The target is a four helix bundle protein from Bacteroidota.

Target sequence: MTFEFSLKIIALSEELRAIHKYEMASQIFRSGTSIGANIMEAQNAESKADFIYKFKRSAKESDEFHYWLKLCEASDLHPNPSKEVHSELRSISLIISKIISSSKKG

Starting binder sequence: SSASMVEIRIRTLRSLLAEDPDDEPVRSALELAEIVLSAIRDAEEDDDGDEEIDAAIYSYFEPAFDRAVALFRARRQ

Computed backbone of the complex, before any changes:
Amino acid sequence: MTFEFSLKIIALSEELRAIHKYEMASQIFRSGTSIGANIMEAQNAESKADFIYKFKRSAKESDEFHYWLKLCEASDLHPNPSKEVHSELRSISLIISKIISSSKKG
Amino acid sequence: SSASMVEIRIRTLRSLLAEDPDDEPVRSALELAEIVLSAIRDAEEDDDGDEEIDAAIYSYFEPAFDRAVALFRARRQ
Repeated sequence: MTFEFSLKIIALSEELRAIHKYEMASQIFRSGTSIGANIMEAQNAESKADFIYKFKRSAKESDEFHYWLKLCEASDLHPNPSKEVHSELRSISLIISKIISSSKKG
Repeated sequence: SSASMVEIRIRTLRSLLAEDPDDEPVRSALELAEIVLSAIRDAEEDDDGDEEIDAAIYSYFEPAFDRAVALFRARRQ
């Protein structure tokens, strides 16, 4: 899920670069690929605290990425992200939220 | 189901921890398994059991389980 999502983010960043939107392309690339990178690090966690910390980092990146997507859609100067990017972001954000909230019940 | 697969693994981890209560990898994996099981159950209640989400949540736990079991077995050889 997150690896394929990151590939779509790279493609979106390249679309933005092709129309000279370098600043937005950079923000989309960094924040969008960081979502999956932090989850990948969580899979190697050896403690509950480390696992949850990595998901919290991913949550912060997900919120930032979502903001950049909203700007892309609102500006009319940027390509619209695909329906698959929106759907996958929602699924990933839900997963992150469920894991973080479940950790607080302890 | 993904929840059932986590439940089976929790039983395994509890059995290993009963044999060696001080095994840190097993204790840590058990803590993660309980978080993951709760997350899957919450997702099923809110989103009508989206199996793709459940499987993804399970997949983030599975390496910790495999590592804990492998380390436990290595120590007993």

All structures and binding effects described here were computed, and would need confirming by experiment.

## Round 1: Ser28Gly

In the model, Ser28Gly appeared to leave the binder worse at binding the target than the starting design, which remained the reference. Ser28, in the binder's second helix, had hydrogen-bonded to the backbone of target Glu46, whereas glycine held no steady contact. Losing the hydroxyl was the likely cost, although glycine's flexibility may also have weakened the helix.

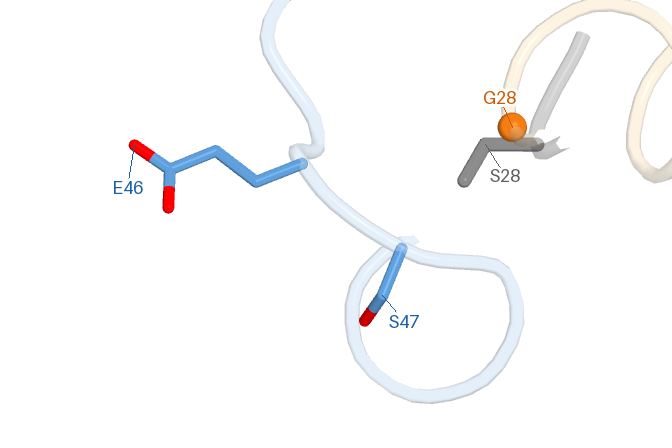
Ser28Gly beside target Glu46 and Ser47, with the old side chain in gray, the new residue in orange and the target's residues in blue. Throughout, dashed lines are the polar contacts of just the one model drawn; the text follows the consensus of the predictions, so the two can differ.

## Round 2: Glu52Asn + Ile53Leu

Predicted binding dropped with Glu52Asn + Ile53Leu, and neither was kept. In the binder's third helix, Glu52 had rested against target Met1, a contact the shorter asparagine lost. Leu53 retained isoleucine's contact with target Ile95 and added Leu94, but binder Ile57 came away from target Ile99. The new leucine contact apparently did not offset the losses, though the two mutations' effects could not be separated.

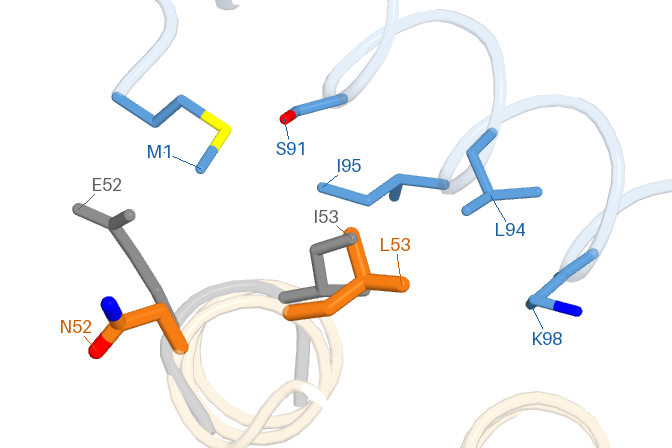
Glu52Asn + Ile53Leu with target Met1, Ser91, Leu94, Ile95 and Lys98.

## Round 3: Pro63Ser + Arg67Thr

The modeled complex suggested that Pro63Ser + Arg67Thr greatly loosened binding, so the reference stood. Further along the binder's third helix, Pro63 had only grazed target Gln43, while Arg67 had hydrogen-bonded to the backbone of Ala45 in a target loop. The mutant could not be placed reliably on the target. Threonine was plausibly too short to reach that loop, but replacing proline could also have reshaped the helix.

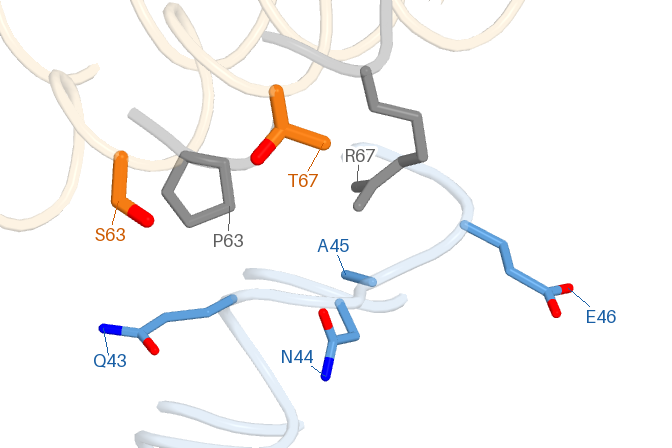
Pro63Ser + Arg67Thr near target Gln43, Asn44, Ala45 and Glu46.

## Round 4: Ala39Gly

The computed effect of Ala39Gly on binding was strongly unfavorable, and alanine stayed. Ala39, in the binder's second helix, had nestled against target Lys98 and Ile99 while its backbone hydrogen-bonded to target Ser102. Removing just its methyl group left no dependable binding arrangement. That methyl probably both filled space against the target and steadied the helical backbone.

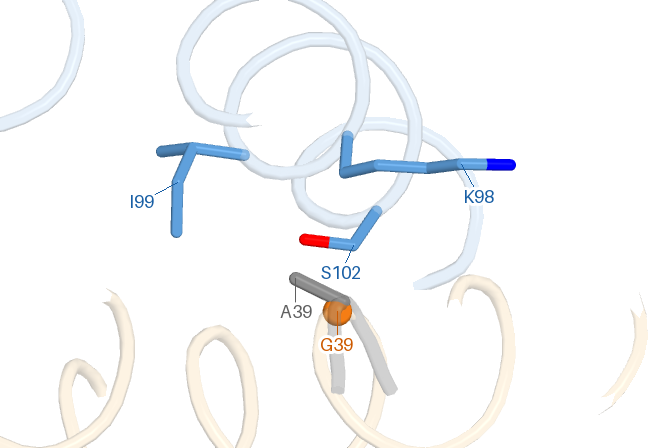
Ala39Gly facing target Lys98, Ile99 and Ser102.

## Round 5: Asp46Leu + Tyr60Glu

Asp46Leu + Tyr60Glu appeared in the model to make the binder much worse at binding, and the pair was dropped. In the binder's second helix, Asp46's salt bridge with target Lys98 gave way to leucine packing against target Lys104. In the third, Tyr60 had lain across target Ile39, Gln43, Phe55 and Ile95, whereas glutamate hydrogen-bonded to target Thr2.

Binder Ala56 gained contact with target Ile95, but binder Leu32, Ile35 and Ser38 parted from target Lys48, Ser103 and Ser102, respectively. A carboxylate probably suited the largely hydrophobic tyrosine site poorly, and the broken salt bridge may have added to the cost.

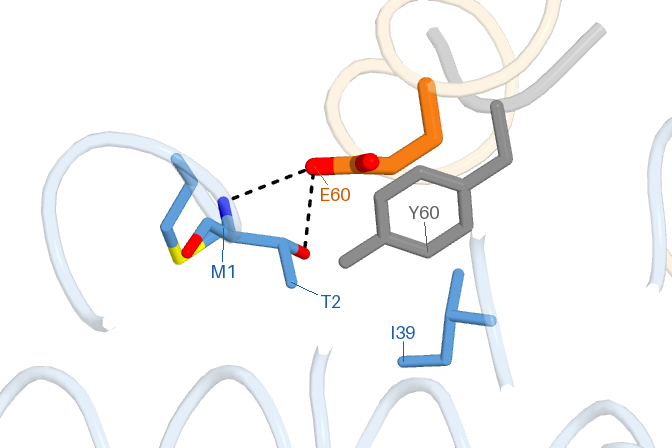
Tyr60Glu with target Met1, Thr2 and Ile39, the old binder superimposed on the new pose.

## Round 6: Asp46Trp + Tyr60Val

With Asp46Trp + Tyr60Val, predicted binding fell sharply, leaving the reference unchanged. No trustworthy pose emerged, so only the old contacts offered an explanation. Tryptophan lacked the charge that had paired with target Lys98, and valine, though hydrophobic, was probably too small to span the surface Tyr60 had covered. Either loss could have dominated.

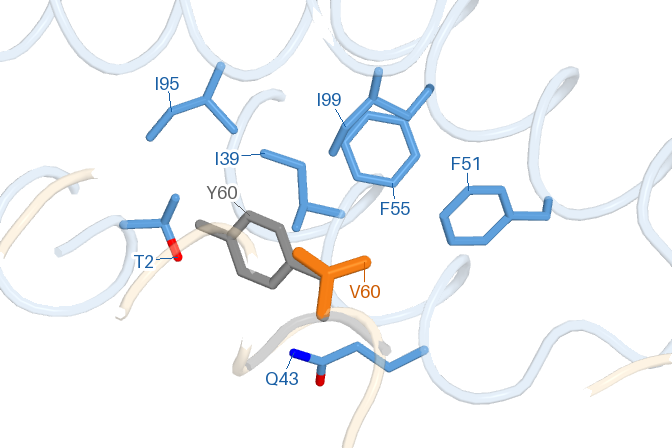
Tyr60Val among target residues including Ile39, Gln43, Phe55 and Ile95.

## Round 7: Ser38Asn + Arg67Thr

Modeling suggested that Ser38Asn + Arg67Thr made binding far looser, and both were discarded. Ser38, in the binder's second helix, had hydrogen-bonded to target Ser102, and binder Arg67 to the backbone of target Ala45. The mutant's position on the target was uncertain. This second large setback involving Arg67Thr pointed to a need for arginine's reach, although that mutation was never tested alone.

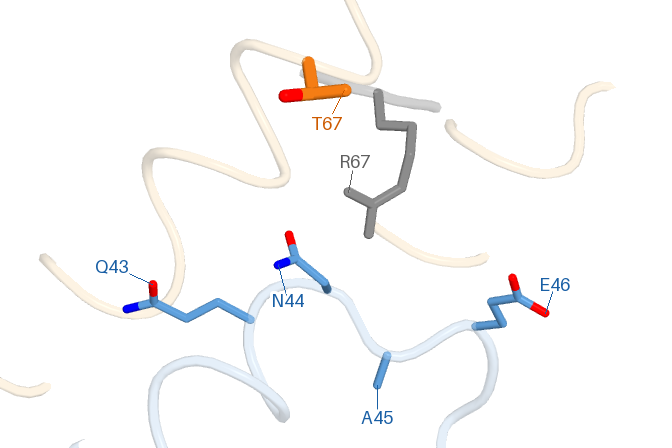
Arg67Thr beside target Gln43, Asn44, Ala45 and Glu46.

## Round 8: Asp48Glu

The predicted effect of Asp48Glu on binding was favorable, and this design became the reference. Asp48, in the loop between the binder's second and third helices, had made no lasting contact. Glutamate packed against target Leu94 and formed a salt bridge with target Lys98. Since the charge was unchanged, the gain likely came from the extra methylene, which could carry the carboxylate to the lysine and offer the leucine more nonpolar surface.

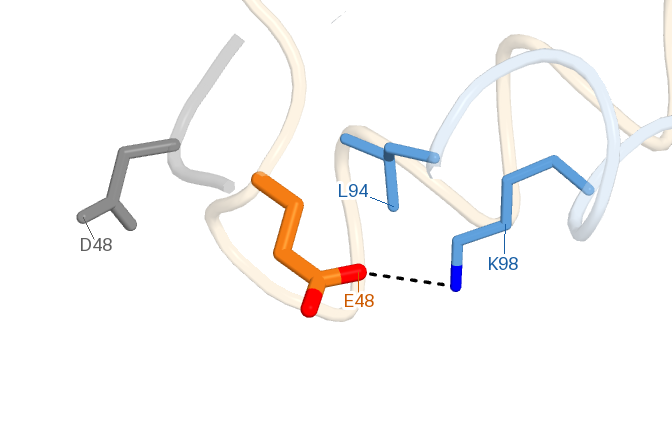
Asp48Glu with target Leu94 and Lys98, the old binder superimposed on the new pose.

## Round 9: Ser59Thr

In the model, Ser59Thr seemed to leave the binder far less able to bind, and serine was retained. Ser59, in the binder's third helix, had merely brushed target Gln43, yet the threonine variant had no reliable placement. The contacts did not explain so large an effect. Threonine's branching next to the backbone may have disturbed the helix.

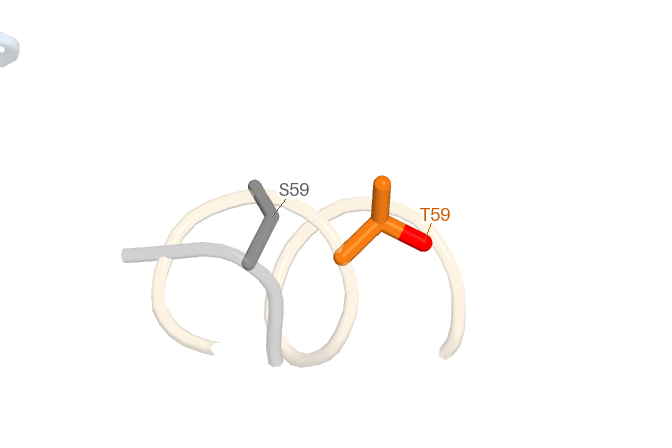
Ser59Thr, with no target residue near enough to be drawn.

## Round 10: Ala43Ser + Glu48Asp

Computed binding declined with Ala43Ser + Glu48Asp, so the reference held. Residue 43, in the binder's second helix, touched target Lys98 as either alanine or serine. In the loop, Asp48 still met target Leu94 but lost the salt bridge to Lys98. Binder Ile53 also traded target Ser91 for Leu94, and binder Ile35 left target Ser103. Given round 8, the shortened acid was the likelier cause, though serine may have contributed.

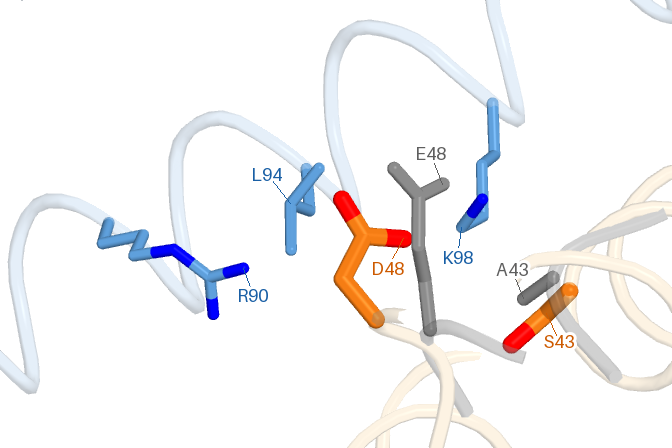
Ala43Ser + Glu48Asp near target Arg90, Leu94 and Lys98.

## Round 11: Glu31Met + Tyr60Trp

The modeled complex indicated that Glu31Met + Tyr60Trp weakened binding greatly, and neither was carried forward. Glu31, in the binder's second helix, had scarcely reached target Lys48, while methionine lay against Ala45, Ser47 and Lys48. Binder Trp60 kept target Ile39, Gln43 and Phe55, exchanged Ile95 for Phe51, and made a hydrogen bond from its backbone to Gln43.

Binder Leu32, Ile35 and Asp42 gained contacts with target Gln43, Phe51 and Ser102, respectively. However, Leu32 and Ile35 both left target Lys48, and binder Ser28 lost its hydrogen bond to target Glu46. The new side chains may have pushed the second helix out of a better seating, at a cost the added contacts did not repay.

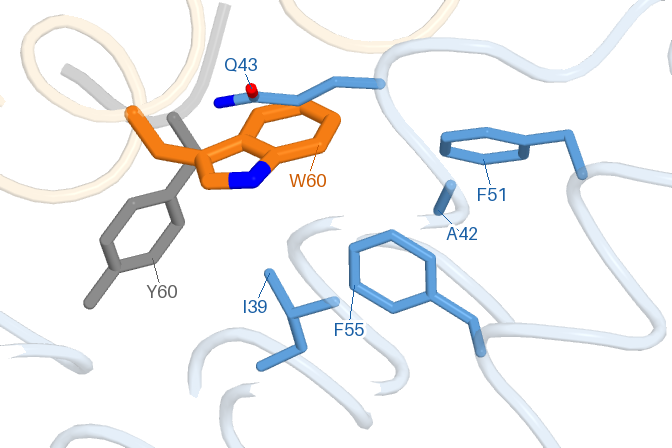
Tyr60Trp with target Ile39, Ala42, Gln43, Phe51 and Phe55, the old binder superimposed on the new pose.

## Round 12: Leu32Ile + Ala43Val

Leu32Ile + Ala43Val had a favorable computed effect on binding, and both joined Asp48Glu in the new reference. These residues in the binder's second helix kept their target partners: Lys48 and Phe51 for position 32, and Lys98 for position 43. Binder Glu31 also settled against target Lys48. The branched side chains may have fitted the same surfaces more closely, including the nonpolar stems of the lysines, but neither mutation could be credited alone.

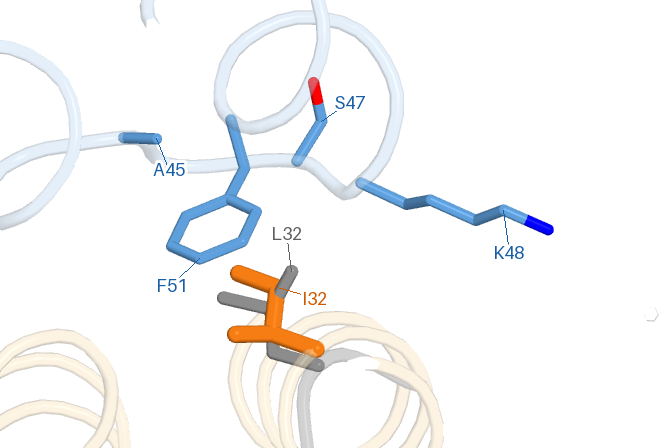
Leu32Ile beside target Ala45, Ser47, Lys48 and Phe51.

## Round 13: Glu48Asp + Ile57Ala

As modeled, Glu48Asp + Ile57Ala left the binder worse at binding, and the pair was set aside. Asp48 again touched target Leu94 without bridging to Lys98. Ala57, in the binder's third helix, still met target Ile95, as isoleucine had. Binder Tyr60 lost target Gln43, while binder Val36, Asp42 and Ser59 gained contacts with target Phe51, Lys98 and Gln43, respectively. The result again fitted a preference for the longer acid, though reduced bulk at position 57 may also have mattered.

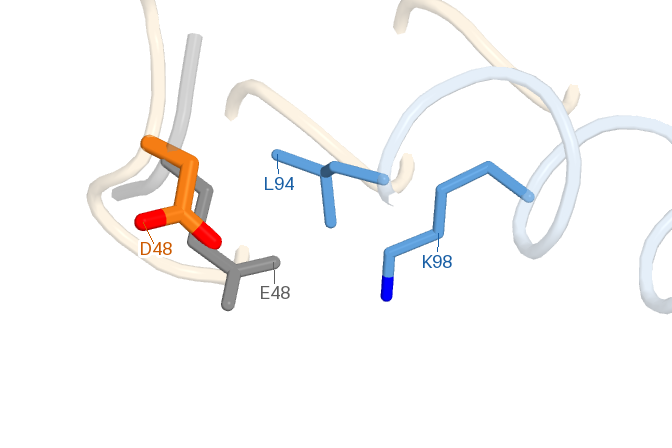
Glu48Asp with target Leu94 and Lys98.

## Round 14: Ile32Met

Predicted binding went down with Ile32Met, so isoleucine remained. Methionine preserved the contact with target Phe51 but lay against target Ser47 instead of Lys48. This single change suggested that a compact, branched side chain fitted against Lys48 and Phe51 better than a long, flexible one.

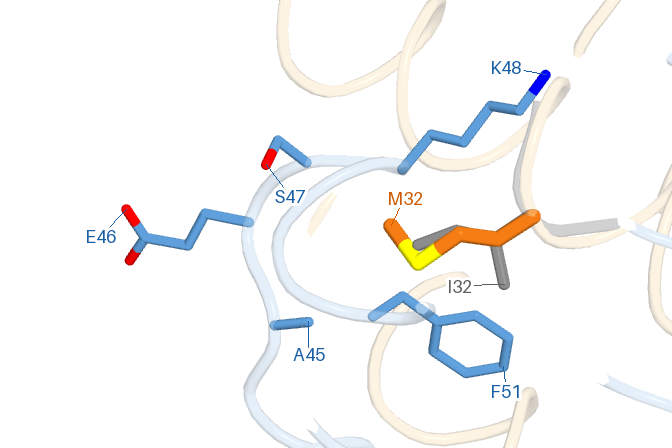
Ile32Met near target Ala45, Glu46, Ser47, Lys48 and Phe51.

## Round 15: Ile32Val + Ile35Ala

The model suggested much looser binding for Ile32Val + Ile35Ala than for the reference, which was kept. Val32 held target Phe51 but lost Lys48. One turn along the binder's helix, Ile35 had contacted target Lys48, Ile52, Ile99 and Ser103, whereas alanine met only Lys48 and Phe51.

Binder Glu31 gained a hydrogen bond to the backbone of target Lys48, and binder Val36 reached target Phe51. However, binder Ser38 and Ala39 both lost their hydrogen bonds to target Ser102, and Ala39 left target Lys98. Trimming both isoleucines probably removed bulk that had seated this helix across two target helices.

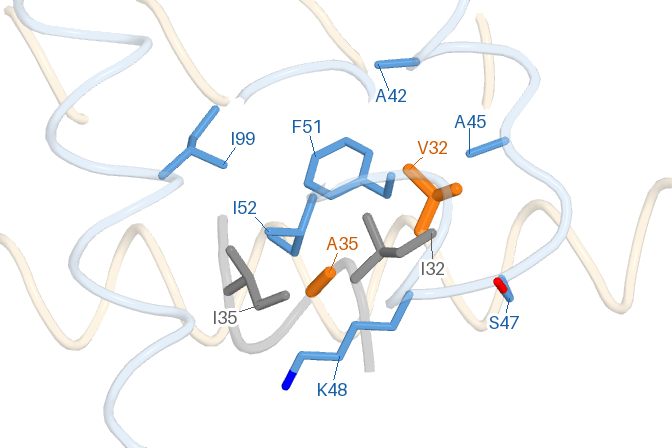
Ile32Val + Ile35Ala among target residues including Lys48, Phe51, Ile52 and Ile99.

## Round 16: Ala39Ser + Glu52Ala

The estimated effect of Ala39Ser + Glu52Ala on binding was roughly neutral, and the reference was not replaced. Binder Ser39 preserved alanine's contacts and added hydrogen bonds to target Ser102 and the backbone of target Lys98. Binder Ala52 only skimmed target Met1, where glutamate had packed, and binder Arg67 gained a hydrogen bond to the backbone of target Gln43. The new bonds may only have repaid the cost of taking polar groups out of water, or the two mutations may have offset each other.

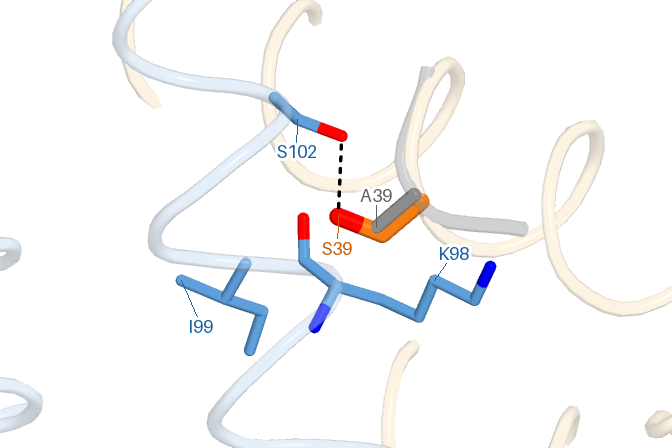
Ala39Ser facing target Lys98, Ile99 and Ser102.

## The final design

The best design was the reference from round 12, carrying Leu32Ile + Ala43Val + Asp48Glu. It was predicted to bind far better than the starting design, and its interface was modeled with confidence.

Final binder sequence: SSASMVEIRIRTLRSLLAEDPDDEPVRSALEIAEIVLSAIRDVEEDDEGDEEIDAAIYSYFEPAFDRAVALFRARRQ

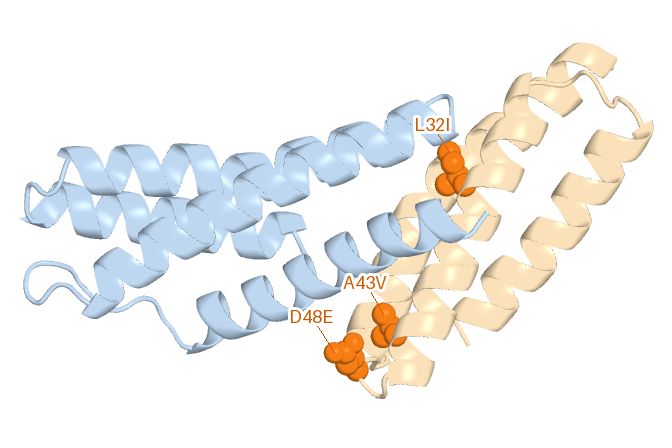
The whole final complex, with the target in pale blue, the binder in pale orange and the side chains that differ from the start as orange spheres.

## What this target wants from a binder

The predictions favored a closely fitted hydrophobic center. On the binder's second helix, this meant Ile32 against target Lys48 and Phe51, Ile35 reaching target Ile52 and Ile99, a small alanine or serine at 39, and Val43 against target Lys98. On the third, Ile53 and Ile57 met target Ile95, and Tyr60 covered target Ile39, Gln43, Phe55 and Ile95.

Around that center, the best-supported gain was glutamate at binder position 48, long enough to join binder Asp46 in pairing with target Lys98. The favored design also had a salt bridge from binder Asp42 to target Lys105, and hydrogen bonds from binder Ser28 and Arg67 to the target's loop backbone and from binder Ser38 to target Ser102.

Single mutations in the binder argued against glycine at 28 or 39, methionine at 32, aspartate at 48 and threonine at 59. With less certainty about the cause, since these changes came in pairs, the predictions also disfavored shrinking Ile35 or replacing Asp46, Tyr60 or Arg67.